The target is 5-carboxymethyl-2-hydroxymuconate isomerase from Ferrimonas balearica.

Target sequence: MPHLVLEYNEYLINDDALPGILTELHNSALASGEFSAGAIKVRALPVRQALVGGEPAPFAHLTLAILPGRNDATKDALSERLLETLHSVLPPVAAASVEIAELNHYRKWTAAD

Starting minibinder: MSANELAKELLKAVFYVAYYYPEVDDDKIKEEFLEFAKEFLEENGHPEAYEEFKKLLESIVKARKERKKRRKAKQ

Predicted starting complex, target first:
């Protein structure tokens, strides 16, 4: 755990560009020092339609889902780092946001159990 | 208006047509917006922003083609 989930207008990022963006998000989360590499899960969800101010617009939103327990300063630093990464990898005119979601109940399975 | 603000306005218009007029051909969107953007950026004092806008428009049109193709394959 963590999960990084990128939601984006489906026309904002083409298929050729997406793997590199996901890799950069993984690397950014890893560089924070908060997570082990094997625990980081990154995915993207193209959304068919999104409105900003009532109109279609270039938009992306990243959710970082983590367990509770980190203080506000750490969460602020994580969100700021990830927002800077989005700014560097998305088209320069894209509007972007990052939120941190704390998961109160979480369980996972891995194939090597 | 700055070059970034002009590019944002152009991209908003591209997204409007791309999403509200799904029947409009991708090559036509690209052709019409490239022609319009060249004049628009020159008239507003930022002809240097054209090449970056062209790259963004080409990426958007490519993504639209891929999403349409993917939807047809599921039918």
């Amino acid at each position: 755990m963590p999960h990084l989930v990128l939601e984006y207008n489906e026309y904002l990022i083409n298929d050729d560009a997406l793997p590199g963006i996901l890799t950069e998000l993984h690397n950014s989360a890893l560089a924070s020092g908060e997570f082990s590499a094997g625990a980081i899960k990154v995915r993207a969800l193209p959304v068919r339609q999104a409105l900003v101010g009532g109109e279609p617009a270039p938009f992306a939103h990243l959710t970082l889902a983590i367990l509770p327990g980190r203080n506000d300063a750490t969460k602020d630093a994580l969100s700021e780092r990830l927002l800077e990464t989005l700014h560097s990898v998305l088209p320069p005119v894209a509007a972007a946001s990052v939120e941190i979601a704390e998961l109160n109940h979480y369980r996972k399975w891995t194939a090597a159990d | 208006m700055s070059a970034n603000e002009l590019a944002k306005e152009l991209l908003k218009a591209v997204f409007y047509v791309a999403y509200y007029y799904p029947e409009v051909d991708d090559d036509k969107i690209k052709e019409e917006f490239l022609e319009f953007a060249k004049e628009f950026l020159e008239e507003n004092g930022h002809p240097e922003a054209y090449e970056e806008f062209k790259k963004l428009l080409e990426s958007i049109v490519k993504a639209r083609k891929e999403r349409k193709k993917r939807r047809k394959a599921k039918q």

All structures and binding outcomes here are computed predictions, not laboratory measurements.

Problem 1. On the binder's first helix, Y16 only grazes target E55 and P56, while A18 rests against target Y11. What happens with Y16K and A18M?

Solution. Predicted affinity is higher, and this design becomes the reference, the best so far and the base for further edits. K16 remains at the fringe, and M18 keeps the contact with target Y11. Binder L11 now reaches target P58, and binder Y19 reaches target L51. Methionine may cover the tyrosine ring better than alanine does, though either edit could be responsible.

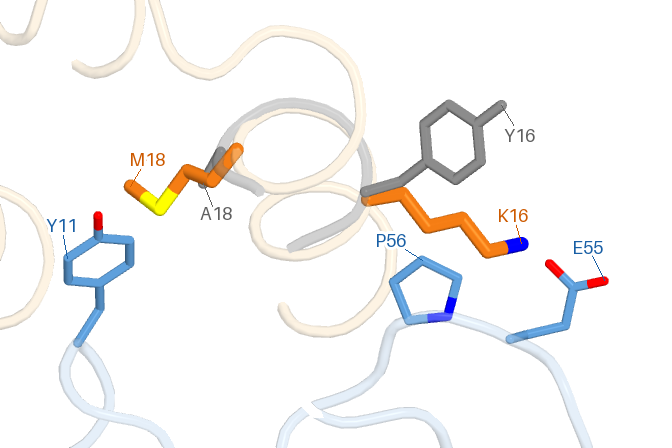
Binder edits A18M and Y16K near target Y11, E55 and P56, with old side chains gray, new ones orange and target residues blue. Throughout, dashed lines are the polar contacts of just the one model drawn; the description keeps to bonds found in a majority of the models.

Problem 2. On the binder's third helix, L56 lies against target P91 and P92, and R64 against target Y11. How do L56I and R64M fare?

Solution. The variant is a poorer predicted binder, so the reference stands. Both new side chains keep the same partners. Binder L11 loses target P58, while binder K62 and R67 add contacts with target N14 and I13, respectively. These shifts do not readily explain the result.

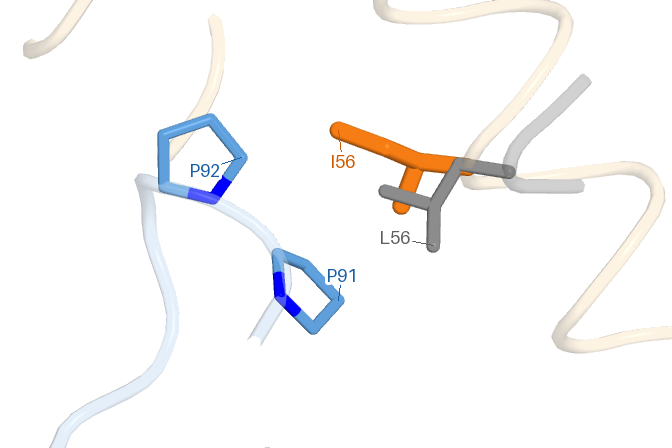
Binder edit L56I beside target P91 and P92.

Problem 3. In helix 1, binder F15 sits among target N9, Y11, L12, A57 and P58. In helix 3, binder E66 hydrogen-bonds to the backbone of target D15, close to the like charges of D15 and D16. What follows from F15K and E66S?

Solution. The predicted loss is large, and the binder can no longer be placed reliably. Serine should ease the charge repulsion, so the likelier cause is lysine, which brings a charge into a largely nonpolar site.

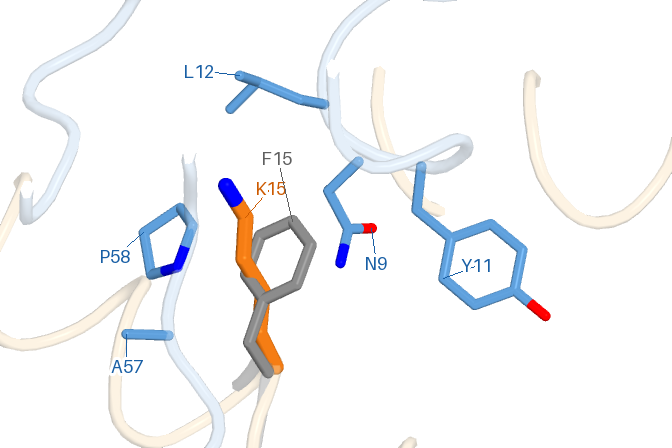
Binder edit F15K, drawn in the reference pose among target N9, Y11, L12, A57 and P58.

Problem 4. Along helix 3, binder A63 touches target Y11 and N14, and binder R70 forms a salt bridge with target D15. What do A63K and R70T do?

Solution. They are predicted to impair binding severely. K63 meets target E10 and Y11 and pairs with D15, while T70 has no lasting partner. Binder K8 gains target V93, but binder F15, K62 and E66 lose links to target Y11, D16 and D15, respectively. The long lysine may wedge the surfaces apart despite its salt bridge.

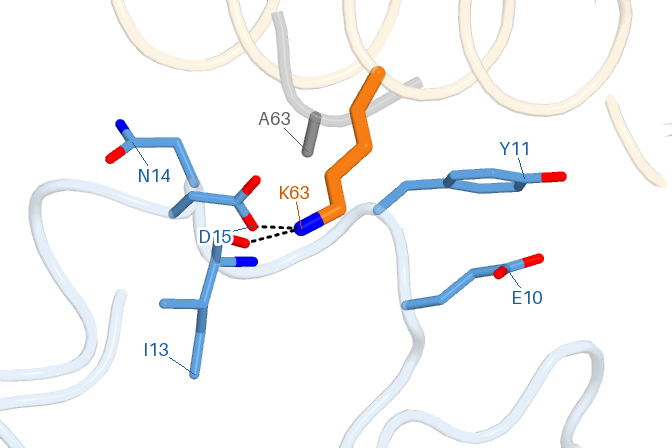
Binder edit A63K with target E10, Y11, N14 and D15.

Problem 5. Binder F15 contacts the target loops bearing Y11 and P58. One turn along, binder Y19 leans on target Q49, L51 and P56. What is the effect of F15T with Y19S?

Solution. Predicted affinity is far lower, and no dependable bound arrangement emerges. Two small polar side chains probably cannot replace the broad packing surface of two aromatic rings.

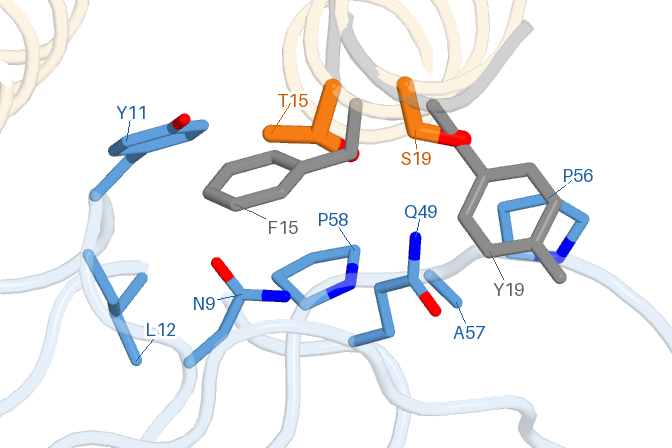
Binder edits F15T and Y19S, drawn in the reference pose near target Y11, Q49, P56 and P58.

Problem 6. Y19D changes the binder ring lying on target Q49, L51 and P56, and R70Y changes the arginine paired with target D15. How does the design respond?

Solution. It is predicted to bind much worse, and its position on the target is uncertain. Both edits make the binder more negative, which plausibly suits a site bearing E10, D15, D16 and E55 poorly.

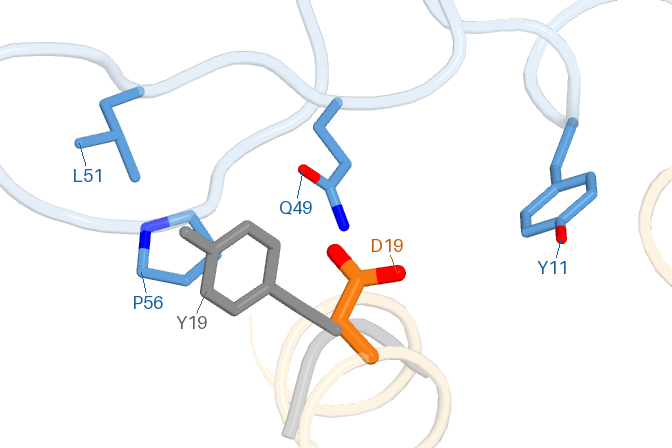
Binder edit Y19D, drawn in the reference pose near target Y11, Q49, L51 and P56.

Problem 7. Early in helix 1, binder A7 just brushes target P92, while binder Y19 still meets target Q49, L51 and P56. What comes of A7L and Y19H?

Solution. This is a predicted gain, and both edits enter the reference. L7 also only brushes P92, and H19 keeps Q49 and P56 but not L51. Binder K62 gains target N14, binder E66 is no longer close to target D16, and binder L11 loses target P58. Unlike serine or aspartate, histidine preserves a flat ring, which may be enough here. The contacts do not reveal which edit helps.

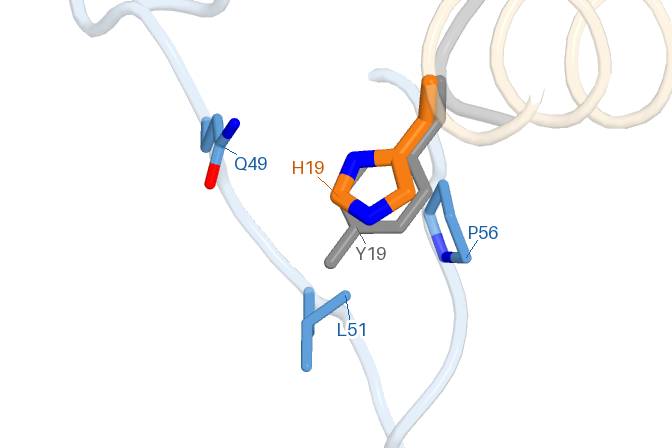
Binder edit Y19H beside target Q49, L51 and P56.

Problem 8. Binder K12, in helix 1, touches target A94, and binder I60, in helix 3, skims target Y11. Where do K12Y and I60L lead?

Solution. They yield a much poorer predicted binder. Y12 spreads over target A57, P58 and A94, and L60 still skims target Y11. Binder L11 regains target P58, but binder L56 loses target P92. The added ring may shift how the helices sit, though the contacts hardly account for so large a drop.

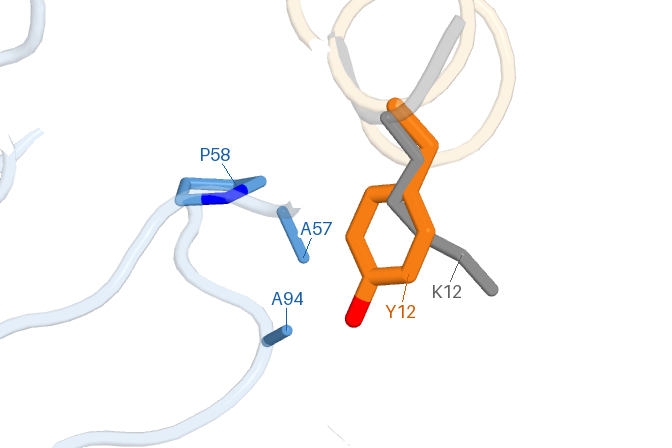
Binder edit K12Y with target A57, P58 and A94.

Problem 9. Binder M18 and A63 meet target Y11 from different helices, and A63 also touches target N14. What happens with M18D and A63V?

Solution. Predicted affinity is much lower, with no trustworthy placement of the binder. Aspartate would put a negative charge against the tyrosine ring, and branched valine may crowd a space that fits alanine. Either could be enough.

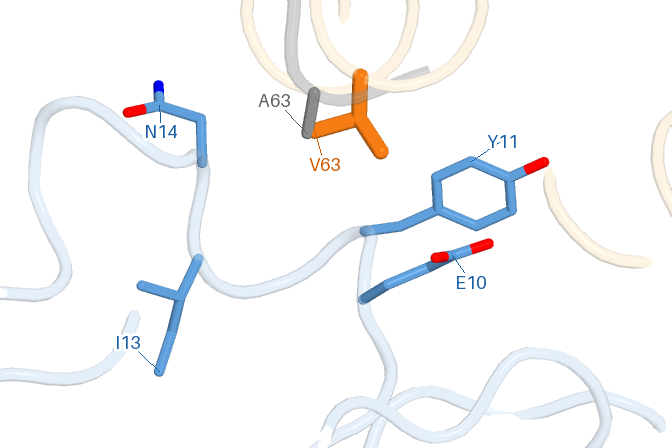
Binder edit A63V near target E10, Y11, I13 and N14.

Problem 10. Two of the binder's helix 1 residues rest on target prolines, L11 on P92 and Y20 on P56. How do L11W and Y20V compare with the reference?

Solution. They bring a large predicted loss and leave the complex without a well-defined geometry. Tryptophan may be too bulky for its place, while valine gives up the aromatic face that often packs well against proline.

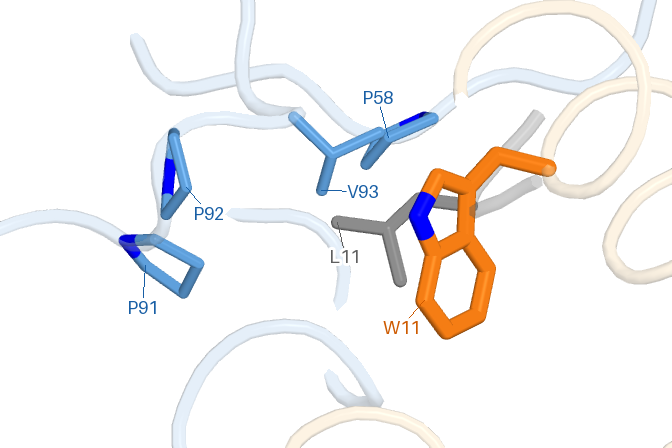
Binder edit L11W near target P58, P91, P92 and V93.

Problem 11. Binder Y20 lies on target P56. Binder R67, in helix 3, lies along target E10 and Y11 and hydrogen-bonds to Y8 and the E10 backbone. What do Y20R and R67F change?

Solution. The variant is predicted to bind far worse. R20 trades the proline contact for a salt bridge with target E55. F67 touches target E10, Y11 and P46, but its side chain cannot donate hydrogen bonds. The new contacts apparently fail to repay the lost hydrogen bonds, the lost proline packing, or both.

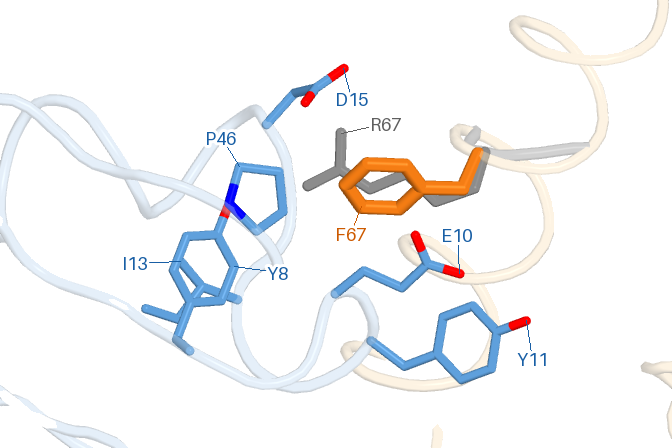
Binder edit R67F with target Y8, E10, Y11 and P46.

Problem 12. Binder neighbors L11 and K12 contact target P92 and A94, respectively. What is the result of L11Y with K12I?

Solution. Predicted affinity falls sharply. The new tyrosine reaches target L12, P58, P91 and P92, the isoleucine meets target P58, and binder Y20 hydrogen-bonds to target E55. However, binder F15 loses target A57 and binder L56 loses target P91. As with tryptophan, a large ring at binder position 11 may disturb the packing around it.

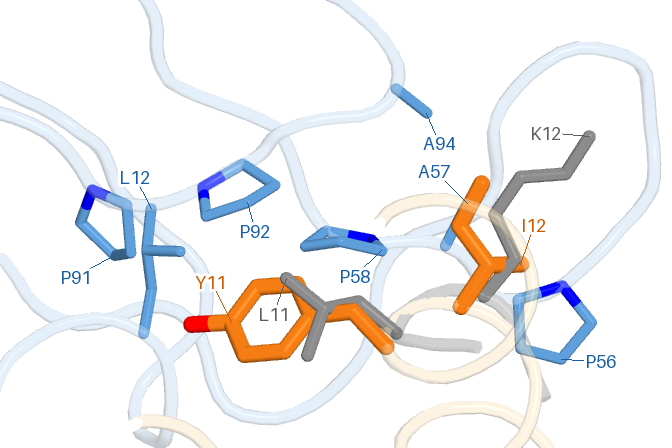
Binder edits L11Y and K12I among target L12, P58, P91, P92 and A94.

Problem 13. Binder F15 touches target N9, Y11, L12, A57 and P58. Binder K62, in helix 3, touches target N14 and pairs with D16. How do F15L and K62L fare?

Solution. The pair is predicted to impair binding greatly. L15 keeps target Y11, A57 and P58 but misses N9 and L12. L62 keeps N14 without the salt bridge, and binder L56 loses target P92. Being nonpolar may not be enough at position 15, although the missing charge pair could matter too.

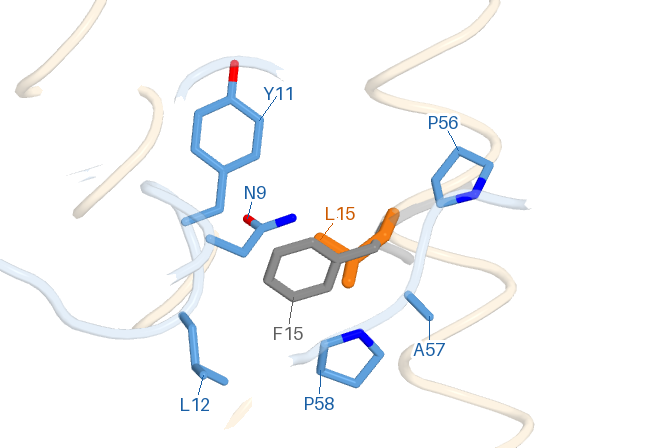
Binder edit F15L among target N9, Y11, L12, A57 and P58.

Problem 14. Binder K12 sits against target A94, and binder A63 against target Y11 and N14. What if K12Y is combined with A63L?

Solution. The result is a far poorer predicted binder, with no convincing fit to the target. Leucine may overfill position 63, but K12Y also belongs to the large predicted loss in trial 8, so the cause stays open.

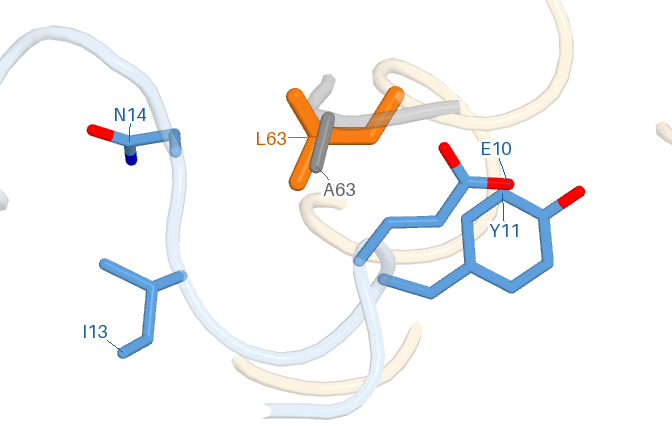
Binder edit A63L near target E10, Y11, I13 and N14.

Problem 15. Binder R64 flanks target Y11. Near the end of helix 3, binder R71 pairs with target E10 and touches the like-charged R48. What do R64Y and R71S bring?

Solution. They bring a steep predicted loss. Y64 still meets target Y11, whereas S71 makes no persistent contact. Losing the E10 salt bridge may outweigh any relief from R48, though a cost from replacing R64 cannot be excluded.

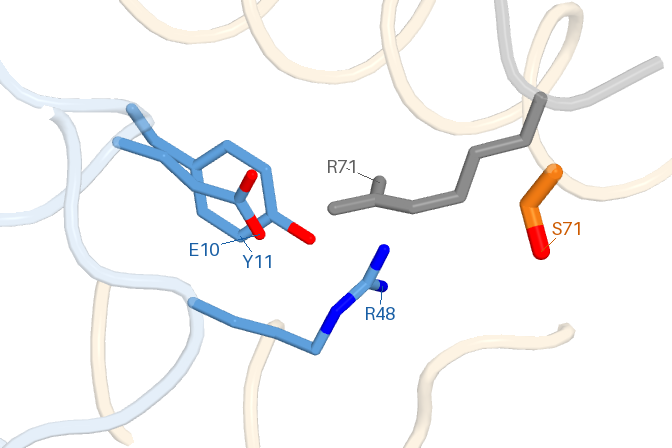
Binder edit R71S with target E10, Y11 and R48.

Problem 16. Binder L7 scarcely reaches target P92, and binder R64 lies against target Y11. What happens with L7K and R64P?

Solution. The design is predicted to bind much worse, and its docking is unresolved. Proline lacks the backbone hydrogen that a helix needs, so it probably distorts helix 3 just where the binder passes target Y11.

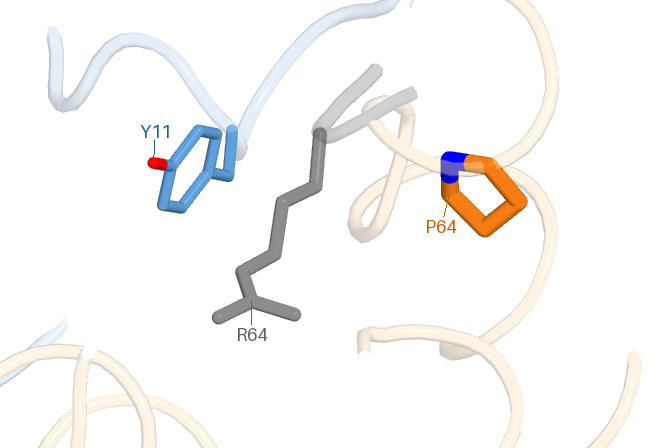
Binder edit R64P, drawn in the reference pose beside target Y11.

Problem 17. Binder L56 spans target P91 and P92, and binder A63 adjoins target Y11 and N14. What is the effect of L56I and A63E?

Solution. Predicted affinity is far lower. I56 holds only P91, and E63 keeps its partners but brings a negative charge close to target D15. Binder F15, H19 and K62 lose target L12, Q49 and N14, respectively. Repulsion may contribute, but positive, negative and nonpolar replacements of A63 all accompany large predicted losses, suggesting that size is the shared problem.

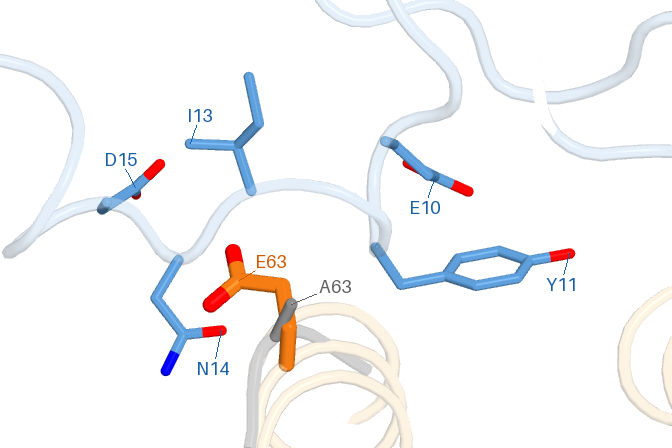
Binder edit A63E with target Y11, N14 and D15.

Problem 18. Binder K8, in helix 1, rests on target P92, while binder H46 lies in a loop with no stable target contact. How do K8T and H46K fare?

Solution. They are predicted to improve binding, and both join the reference. T8 lightly touches target P92, V93 and A94, K46 still has no steady partner, and binder K12 gains target P58. A shorter residue at position 8 may let helix 1 settle, though an indirect effect of K46 is also possible.

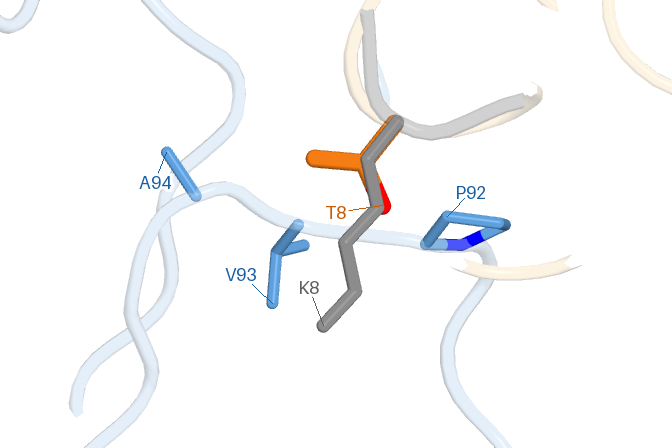
Binder edit K8T near target P92, V93 and A94.

The best design overall carries A7L, K8T, Y16K, A18M, Y19H and H46K. It is a far better predicted binder than the start, and its interface is modelled with confidence.

Final sequence: MSANELLTELLKAVFKVMHYYPEVDDDKIKEEFLEFAKEFLEENGKPEAYEEFKKLLESIVKARKERKKRRKAKQ

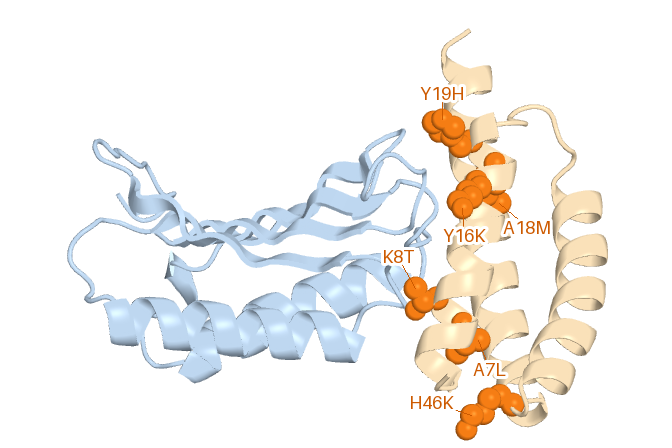
The whole final complex, with the target pale blue, the binder pale orange and side chains that differ from the start as orange spheres.

The predictions favor two binder helices that close around target Y11, although the paired edits make each position's preference an inference. On helix 1, they favor phenylalanine at 15 between the target loops, methionine at 18 against target Y11, and rings at 19 and 20 over target P56. Toward target P92 and A94, they favor threonine at binder position 8, leucine at 11 and lysine at 12.

On helix 3, they favor leucine at 56 on target P91 and P92, a small alanine at 63, and arginine at 64 along target Y11. Positive side chains answer the target's acidic loop: binder K62 pairs with D16, R70 with D15, R71 with E10, and R67 with both E10 and D15 while hydrogen-bonding to target Y8.

The changes to avoid, by these predictions, are added bulk at binder position 63, large rings at 11 or 12, loss of the ring at 15, acids at 18 or 19, proline within helix 3, and removal of those salt bridges. Extra contacts alone are a poor guide, since several variants gain them and are still predicted to bind far worse.